Side-chain changes in an antibody Fv against an HPr domain-containing protein

The Fv covered a largely helical surface on an HPr domain-containing protein from Eubacteriales, where charged and polar side chains lay beside hydrophobic ones. Structures and outcomes alike were computed, so experiments might show different effects on binding.

Target sequence: MQSFKFIVKDPVGFHARPVSKLVQEALAFQSNITLKFFDTSVNLKSIFSVLALAVPTNSQIEIIVDGIDEASAIDHLKKILESL

Starting Fv: VH: EVKLHQSGAELVNPGASVKISCKAPGYNFILQYAEWVKQRPGHGLEWIGEIFPVLGLTNYNEKFKDKATFTADTSSNTAYMQLSSLTSDDSAVYYCAKLFFRYWGQGTTVTVSS VL: DIELTQSPSSMYASLGERVTITCKASQDVSFLLNWFQQKPGKSPKTLIYHADKLLDGVPSRFSGSGSGQDYSLIISSLEFEDMGIYYCLQTHRYPDTFGGGTKLELK

Here is the predicted structure of the unmutated complex.
């Protein structure tokens, strides 16, 4: 199990387009992937669950990955989040 | 490989409208952006815009905002693009794409007669 | 708008040759750069997404590299079926934009 923290940079926060890109990438991995925002944890593979968090700009999130491909998933998800 | 199916070729009169469909198999269609692209010789490929069907959210390239209108039918897993006030400049092949251009439709040729 | 400039605009290459096609962006596209192939009369077929990720079902002789503003598509050993036009595209910033294409022909 590996995790990393990230500060949301998009001026509108986690709106539909960046969330759609992030969820699409998460679906490619076998690992369980959790997005944590404050005390709330959601499945990063569930677009509605992620949108419902309404994560604002400049908010810290944590991505938690657990599975056989967790190392490659962590590397890929970090890269995608930085590019959004 | 995911296949997107677009509606057939259109031969239309100037000033008319045409509506192109894009359908994909699977439950996730309405949870993914549908992208629309124009291609014609000498002008390359141009992004027209996109729709997120489940929320009806649209983004248009400014160049096409008065030409194209996106809609979707979530019950039939179909995205639509309507082109209005057709001119010869609108004669082109139009593509839909999904998963941010990982998969492309077969294209729909629109020919505006004169 | 982010302009994508492909080089070369066209080229001839022999079977088995290593082919490199470049795409230069007018500003950083942060790896959100795809490569696709289009054959005459056919729809586009994506080869590479996110700069270096090979789409399932695409031959391993295709690869992508680059960062920031400078990206490359590489064919390690050219085959007959690789003839066509190759395009880059970016989805980093609105509007999404395409390169002008590179026509690849066999000698």
């Amino acid at each position: 199990m590996q995790s990393f923290k990230f500060i949301v940079k998009d001026p509108v926060g986690f709106h539909a387009r960046p969330v759609s890109k992030l969820v699409q990438e998460a679906l490619a991995f076998q690992s369980n992937i959790t997005l944590k925002f404050f005390d709330t944890s959601v499945n990063l593979k569930s677009i509605f669950s992620v949108l419902a968090l309404a994560v604002p700009t400049n908010s810290q999130i944590e991505i938690i990955v657990d599975g056989i491909d967790e190392a490659s998933a962590i590397d890929h998800l970090k890269k995608i989040l930085e590019s959004l | 490989e995911v296949k997107l199916h677009q509606s057939g070729a259109e031969l239309v009169n100037p000033g008319a409208s045409v509506k192109i469909s894009c359908k994909a198999p699977g439950y996730n269609f309405i949870l993914q952006y549908a992208e629309w692209v124009k291609q014609r010789p000498g002008h390359g490929l141009e992004w027209i815009g996109e729709i997120f069907p489940v929320l009806g959210l649209t983004n248009y390239n400014e160049k096409f905002k008065d030409k194209a209108t996106f809609t979707a039918d979530t019950s039939s897993n179909t995205a639509y693009m309507q082109l209005s006030s057709l001119t010869s400049d609108d004669s082109a092949v139009y593509y839909c794409a999904k998963l941010f251009f990982r998969y492309w439709g077969q294209g729909t040729t629109v020919t505006v007669s004169s | 708008d982010i302009e994508l400039t492909q080089s070369p605009s066209s080229m001839y290459a022999s079977l088995g040759e290593r082919v490199t096609i470049t795409c230069k962006a007018s500003q950083d596209v942060s790896f959100l750069l795809n490569w696709f192939q289009q054959k005459p009369g056919k729809s586009p077929k994506t080869l590479i997404y996110h700069a270096d990720k090979l789409l399932d079902g695409v031959p391993s002789r295709f690869s992508g590299s680059g960062s920031g503003q400078d990206y490359s598509l590489i064919i390690s050993s050219l085959e007959f079926e690789d003839m066509g036009i190759y395009y880059c595209l970016q989805t980093h910033r609105y509007p999404d934009t395409f390169g002008g294409g590179t026509k690849l022909e066999l000698k």

Numbering runs sequentially along each chain, not by an antibody scheme. Binder residues are labelled heavy or light, and all others are the target's. At the start, both chains met the stretch from Ala16 to Glu25. The heavy chain also reached Ile47 and Phe48, and the light chain lay along His76 to Ser83. Each variant was compared with the parent sequence, meaning the best design up to that point.

1. My read on heavy Tyr33Glu, heavy Phe100Trp and light Thr91Tyr was a large loss in predicted affinity. In CDR-H1, heavy Tyr33 had rested against Ala16, Arg17 and Ser20 and hydrogen-bonded to the Arg17 backbone, whereas glutamate only grazed Gln24. Heavy Trp100 lost the phenylalanine's contact with Arg17, and light Tyr91 lost the threonine's hydrogen bonds to Lys21. Poorer enclosure of these basic residues was a plausible cause, though no change was isolated.

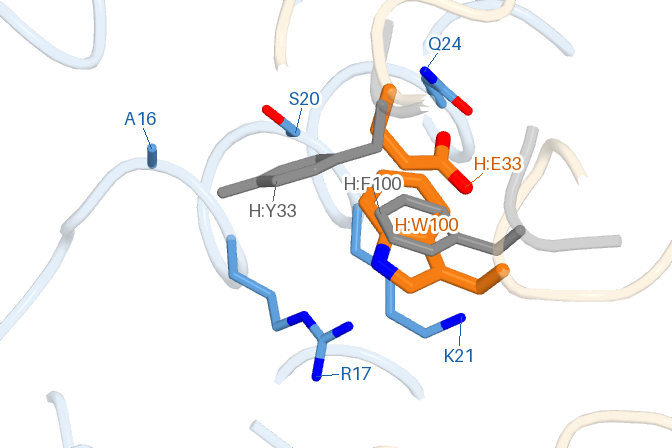
Heavy Phe100Trp and Tyr33Glu near target Ala16, Arg17, Ser20, Lys21 and Gln24, with old side chains gray, new ones orange and target residues blue. Each close-up shows one of several predicted models, with close polar atoms joined by dashes; a bond that most other predictions lack is treated as absent in the text.

2. Light Thr91Asp seemed to enhance predicted affinity and was carried forward. This CDR-L3 position kept its backbone hydrogen bonds to Arg17 and Lys21, while its side-chain hydrogen bond to Lys21 became a salt bridge. The short carboxylate probably added charge attraction without disturbing the loop.

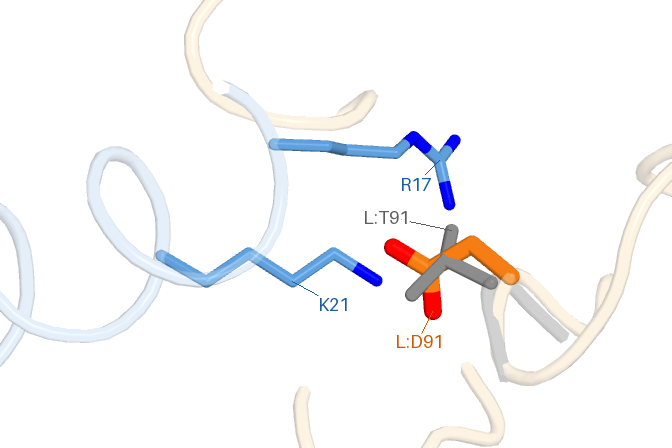
Light Thr91Asp with target Arg17 and Lys21.

3. The light Phe31Glu, His50Gln and Asp91Glu variant was one to drop, predicted to bind far worse. Light Glu31 gave up the ring's contact with Lys79, and light Gln50 traded packing on Glu25 and Ile80 for a hydrogen bond to Glu25. Light Glu91 still paired with Lys21 but lost the backbone bonds, suggesting that the longer acid fitted less well. The penalty could not be divided among the changes.

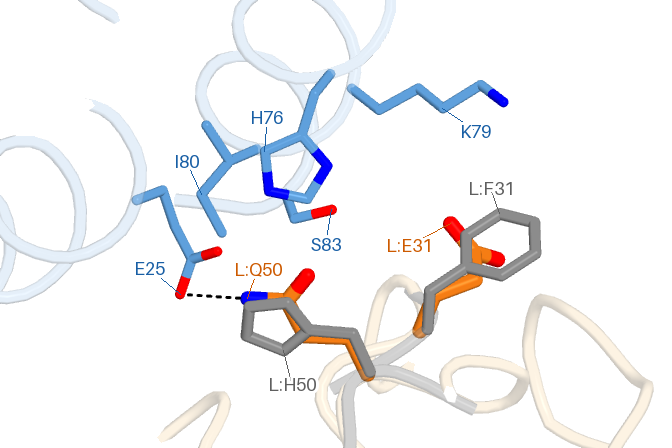
Light His50Gln and Phe31Glu with target Glu25, His76, Lys79, Ile80 and Ser83.

4. My read on light Asp52Lys was a probable loss in modelled affinity. The CDR-L2 aspartate had formed a salt bridge with Lys79, while the lysine found no lasting partner, as might be expected of like charges. The backbone hydrogen bond from heavy Leu99 to Gln24 also disappeared.

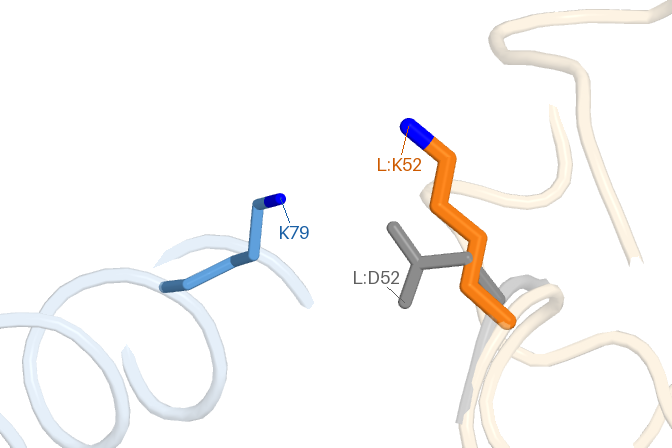
Light Asp52Lys with target Lys79.

5. Heavy Arg102Asn with light Tyr94Lys seemed to diminish predicted affinity sharply. Heavy Arg102 had paired with Glu25, and light Tyr94 had both lain against Arg17 and hydrogen-bonded to it. The variant could not be placed reliably, so its contacts were unknown. Removing a salt bridge and putting a positive charge near Arg17 were both plausible liabilities.

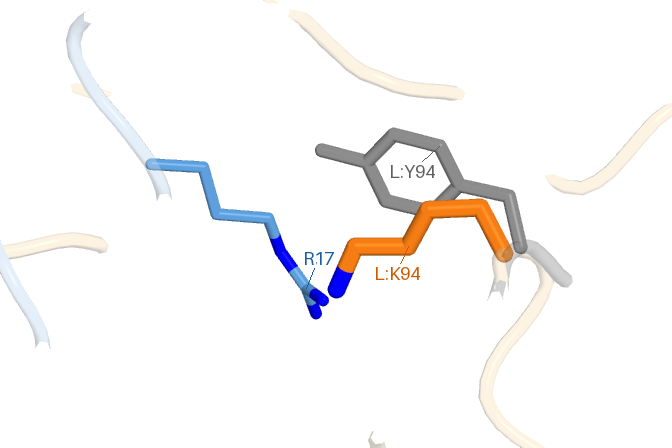
Light Tyr94Lys with target Arg17, the variant overlaid on the earlier design's pose.

6. The heavy Tyr33Trp and Arg102His variant was set aside, with much weaker binding predicted. Heavy Trp33 still met Ala16 and Arg17, but hydrogen-bonded to Ser20 instead of the Arg17 backbone. Heavy His102, shorter and mostly neutral, lost the Glu25 salt bridge. Light Asp91 also lost its backbone bond to Arg17. Either the bulkier ring or the missing charge could have been responsible.

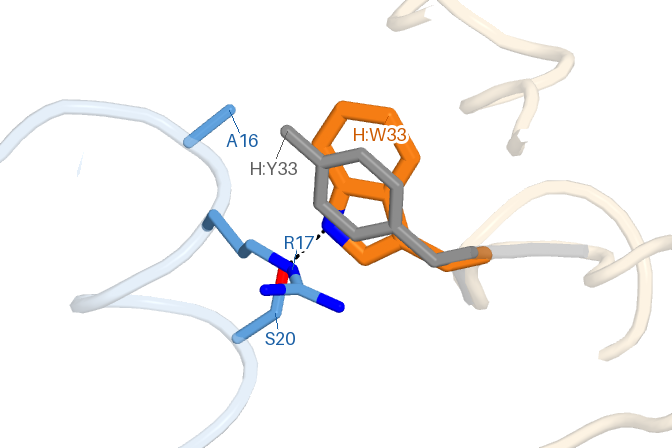
Heavy Tyr33Trp with target Ala16, Arg17 and Ser20.

7. I read heavy Phe100Asp as a large loss in computed affinity. The CDR-H3 ring had spanned Arg17, Ser20 and Lys21, while aspartate offered only a salt bridge to Lys21. Heavy Tyr33, Glu50 and Phe52 each lost a contact nearby. The ring apparently supported packing across this patch, which an ion pair could not replace.

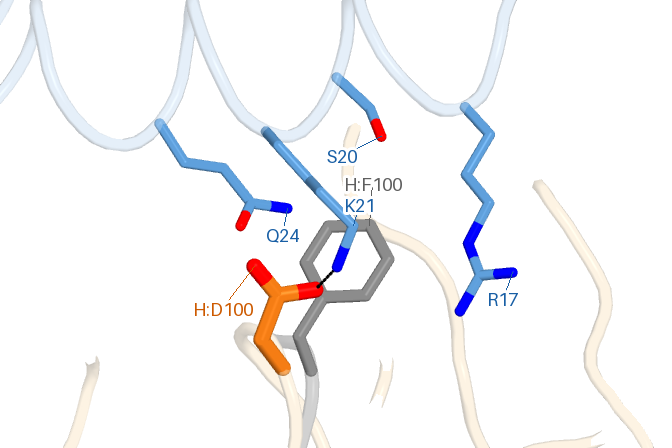
Heavy Phe100Asp with target Arg17, Ser20, Lys21 and Gln24.

8. Heavy Phe100Tyr with light His92Thr appeared to reduce predicted affinity greatly. The parent had the heavy Phe100 ring against the helix and a hydrogen bond from light His92 to the Ser83 backbone. No dependable binding geometry emerged for the variant, so contacts could not explain the result or show whether the added ring hydroxyl was at fault.

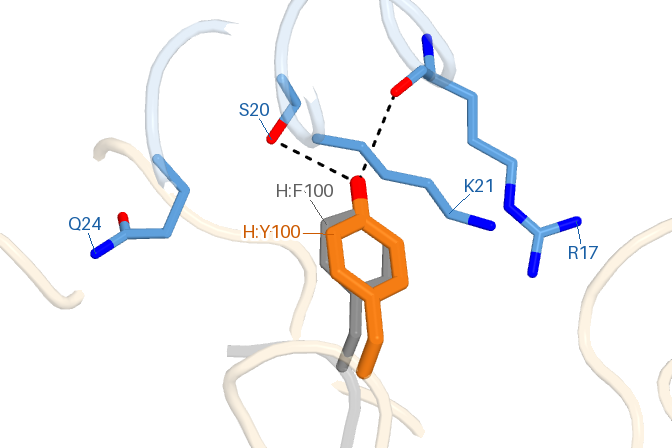
Heavy Phe100Tyr with target Arg17, Ser20, Lys21 and Gln24.

9. The light Asp91Gln variant was dropped, being predicted to bind worse. The longer, neutral amide only brushed Arg17, and the Lys21 salt bridge and backbone bonds were gone. Together with the glutamate in variant 3, this suggested that short length mattered here as well as charge.

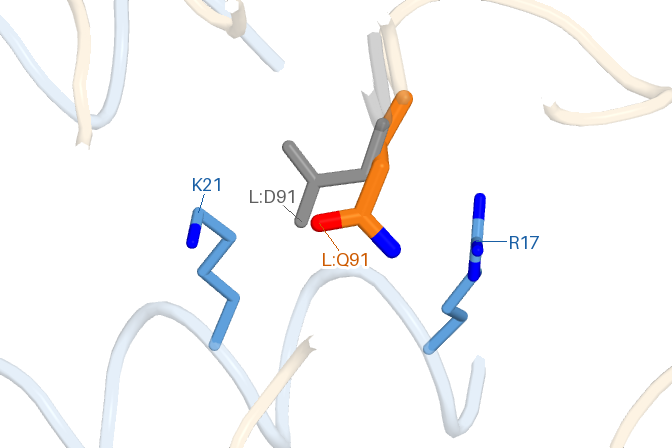
Light Asp91Gln with target Arg17 and Lys21.

10. My read on light Phe31Ile was probably no real difference in predicted affinity, and the parent sequence stood. The CDR-L1 ring had leaned on Lys79, while isoleucine only skimmed Lys79 and Ser83. That ring contact therefore seemed to contribute little.

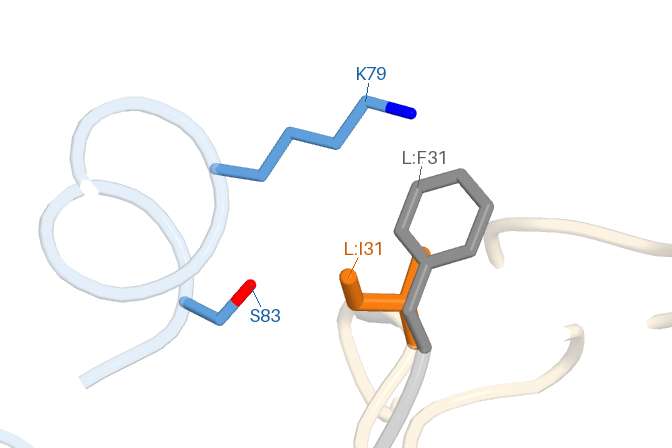
Light Phe31Ile with target Lys79 and Ser83.

11. Light Leu32Trp with light Tyr94Leu seemed to enhance predicted affinity greatly, and both entered the parent sequence. Light Leu32 had touched only Ser83. Tryptophan reached Lys21, Ile80, Ser83 and Leu84 and hydrogen-bonded to the Ser83 side chain and backbone. Light Leu94 stayed against Arg17 without the tyrosine's hydrogen bond. Light Ser30 and His50 gained hydrogen bonds to Ser83 as light His92 lost its own, and light Lys53 came close to the like-charged Lys79. The broad indole, with its hydrogen-bond donor, was the likelier source of the gain, but it was never tested alone.

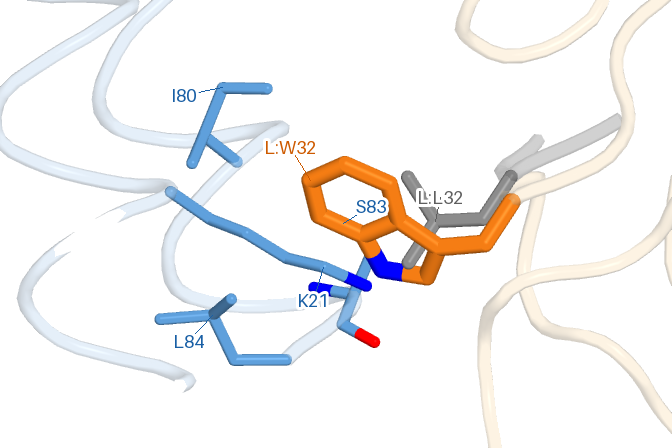
Light Leu32Trp with target Lys21, Ile80, Ser83 and Leu84.

12. The heavy Leu99Met and Arg102Lys variant brought no predicted gain or loss and was not kept. Methionine reproduced the leucine's packing and backbone bond at Gln24. Lysine lost the arginine's contact with Gln24 but preserved the Glu25 salt bridge, suggesting that either long cation could serve.

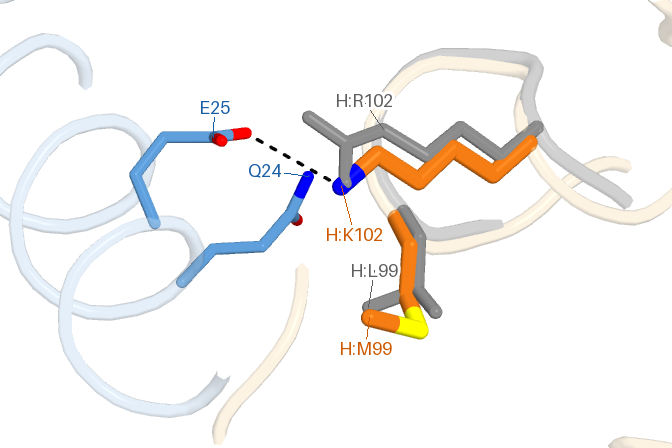
Heavy Arg102Lys and Leu99Met with target Gln24 and Glu25.

13. I read heavy Tyr33Phe as essentially no change in modelled affinity, so tyrosine stayed. Phenylalanine covered Ala16, Arg17 and Ser20 as before, without the hydrogen bond to the Arg17 backbone. The ring seemed to matter more than its hydroxyl.

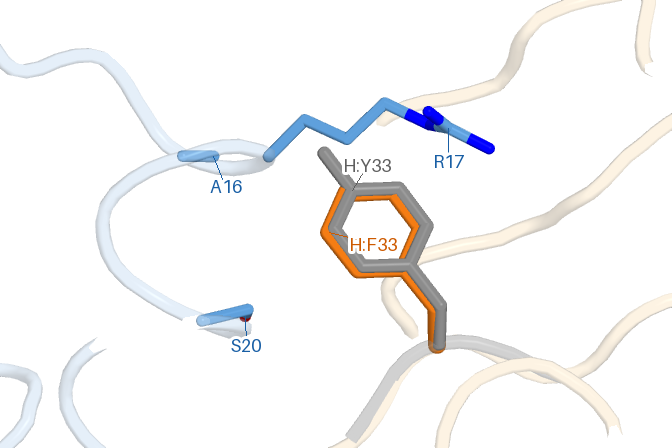
Heavy Tyr33Phe with target Ala16, Arg17 and Ser20.

14. Light Asp96Gln seemed to diminish predicted affinity. The CDR-L3 aspartate had formed a salt bridge with Arg17, which glutamine scarcely reached. Light Asp91 picked up a salt bridge to Arg17 but lost its backbone bond there, and heavy Leu99 lost its bond to Gln24. The rearrangement apparently did not make up for the missing acid.

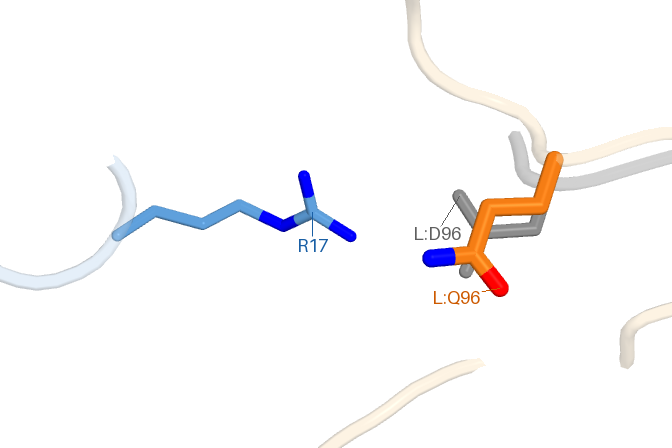
Light Asp96Gln with target Arg17.

15. The heavy Phe100His and light Tyr49Arg variant was another to drop, with weaker binding expected. Histidine hydrogen-bonded to Ser20 and met Lys21 and Gln24, but no longer covered Arg17. In the framework, light Tyr49 had only grazed Glu25. Arginine formed a salt bridge there while heavy Arg102 lost its own, so the pairing merely changed hands. Uncovering Arg17 may have been the cost, though neither change was isolated.

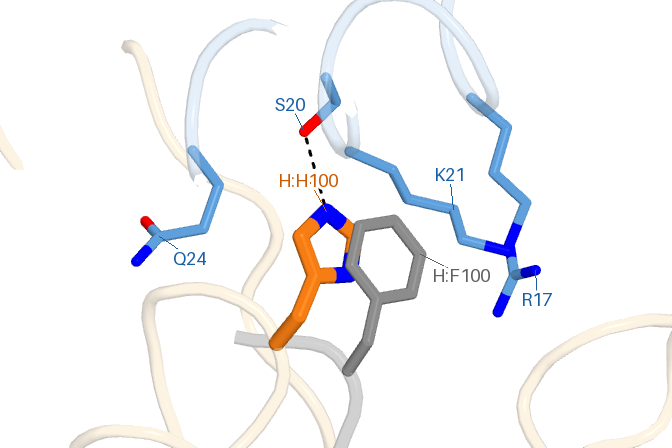
Heavy Phe100His with target Arg17, Ser20, Lys21 and Gln24.

16. My read on heavy Ile30Leu, heavy Phe52Leu and light Phe31Ile was a probable gain in predicted affinity, and all were kept. Heavy position 30 made no lasting contact before or after. In CDR-H2, heavy Leu52 gave up the ring's packing on Ala16 and Ile47, while nearby heavy Leu55 gained contact with Phe48. Light Ile31 settled against Ser83, which phenylalanine had only brushed, although this change had been neutral in an earlier parent. Light His50 regained contact with Glu25, but hydrogen bonds from heavy Tyr33, heavy Leu99 and light Ser30 were lost. The contacts did not clearly explain the gain.

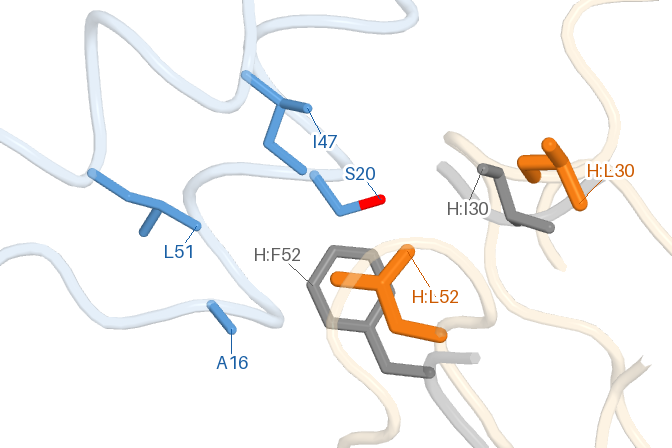
Heavy Phe52Leu and Ile30Leu with target Ala16, Ser20, Ile47 and Leu51.

Variant 16 was the best design overall, with a confidently modelled interface and far stronger predicted binding than the start. It carried heavy Ile30Leu and Phe52Leu, and light Phe31Ile, Leu32Trp, Thr91Asp and Tyr94Leu.

Final Fv: VH: EVKLHQSGAELVNPGASVKISCKAPGYNFLLQYAEWVKQRPGHGLEWIGEILPVLGLTNYNEKFKDKATFTADTSSNTAYMQLSSLTSDDSAVYYCAKLFFRYWGQGTTVTVSS VL: DIELTQSPSSMYASLGERVTITCKASQDVSIWLNWFQQKPGKSPKTLIYHADKLLDGVPSRFSGSGSGQDYSLIISSLEFEDMGIYYCLQDHRLPDTFGGGTKLELK

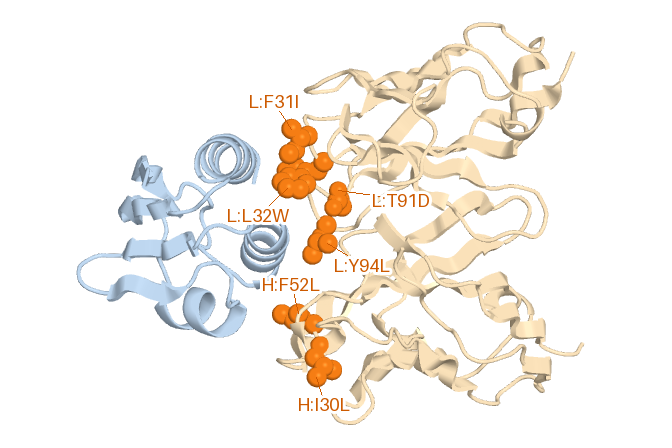
The whole final complex, with the target pale blue, the binder pale orange and side chains that differ from the start as orange spheres.

The predictions favored a binder that met the target's Arg17 and Lys21 with both acids and nonpolar surface. Short acids suited light 91 and 96, alongside the unchanged heavy Glu50. Phenylalanine was preferred at heavy 100, and tyrosine or phenylalanine served at heavy 33. The best designs put light Trp32 against Lys21, Ile80, Ser83 and Leu84, and light Leu94 against Arg17, a pair tested only together. Toward the edges, the models supported arginine or lysine at heavy 102 for Glu25, and aspartate over lysine at light 52 near Lys79. Aliphatic heavy residues 31, 54 and 55 covered Phe48, though they were never varied.

The predictions argued against replacing the heavy Phe100 ring with an acid, exchanging light Asp91 or Asp96 for a longer amide, and facing Lys79 with lysine at light 52. Other replacements at heavy 100, and loss of the heavy 102 charge, fared poorly too, but only in combinations. A new salt bridge was not enough when it came at the expense of central packing or an existing pair.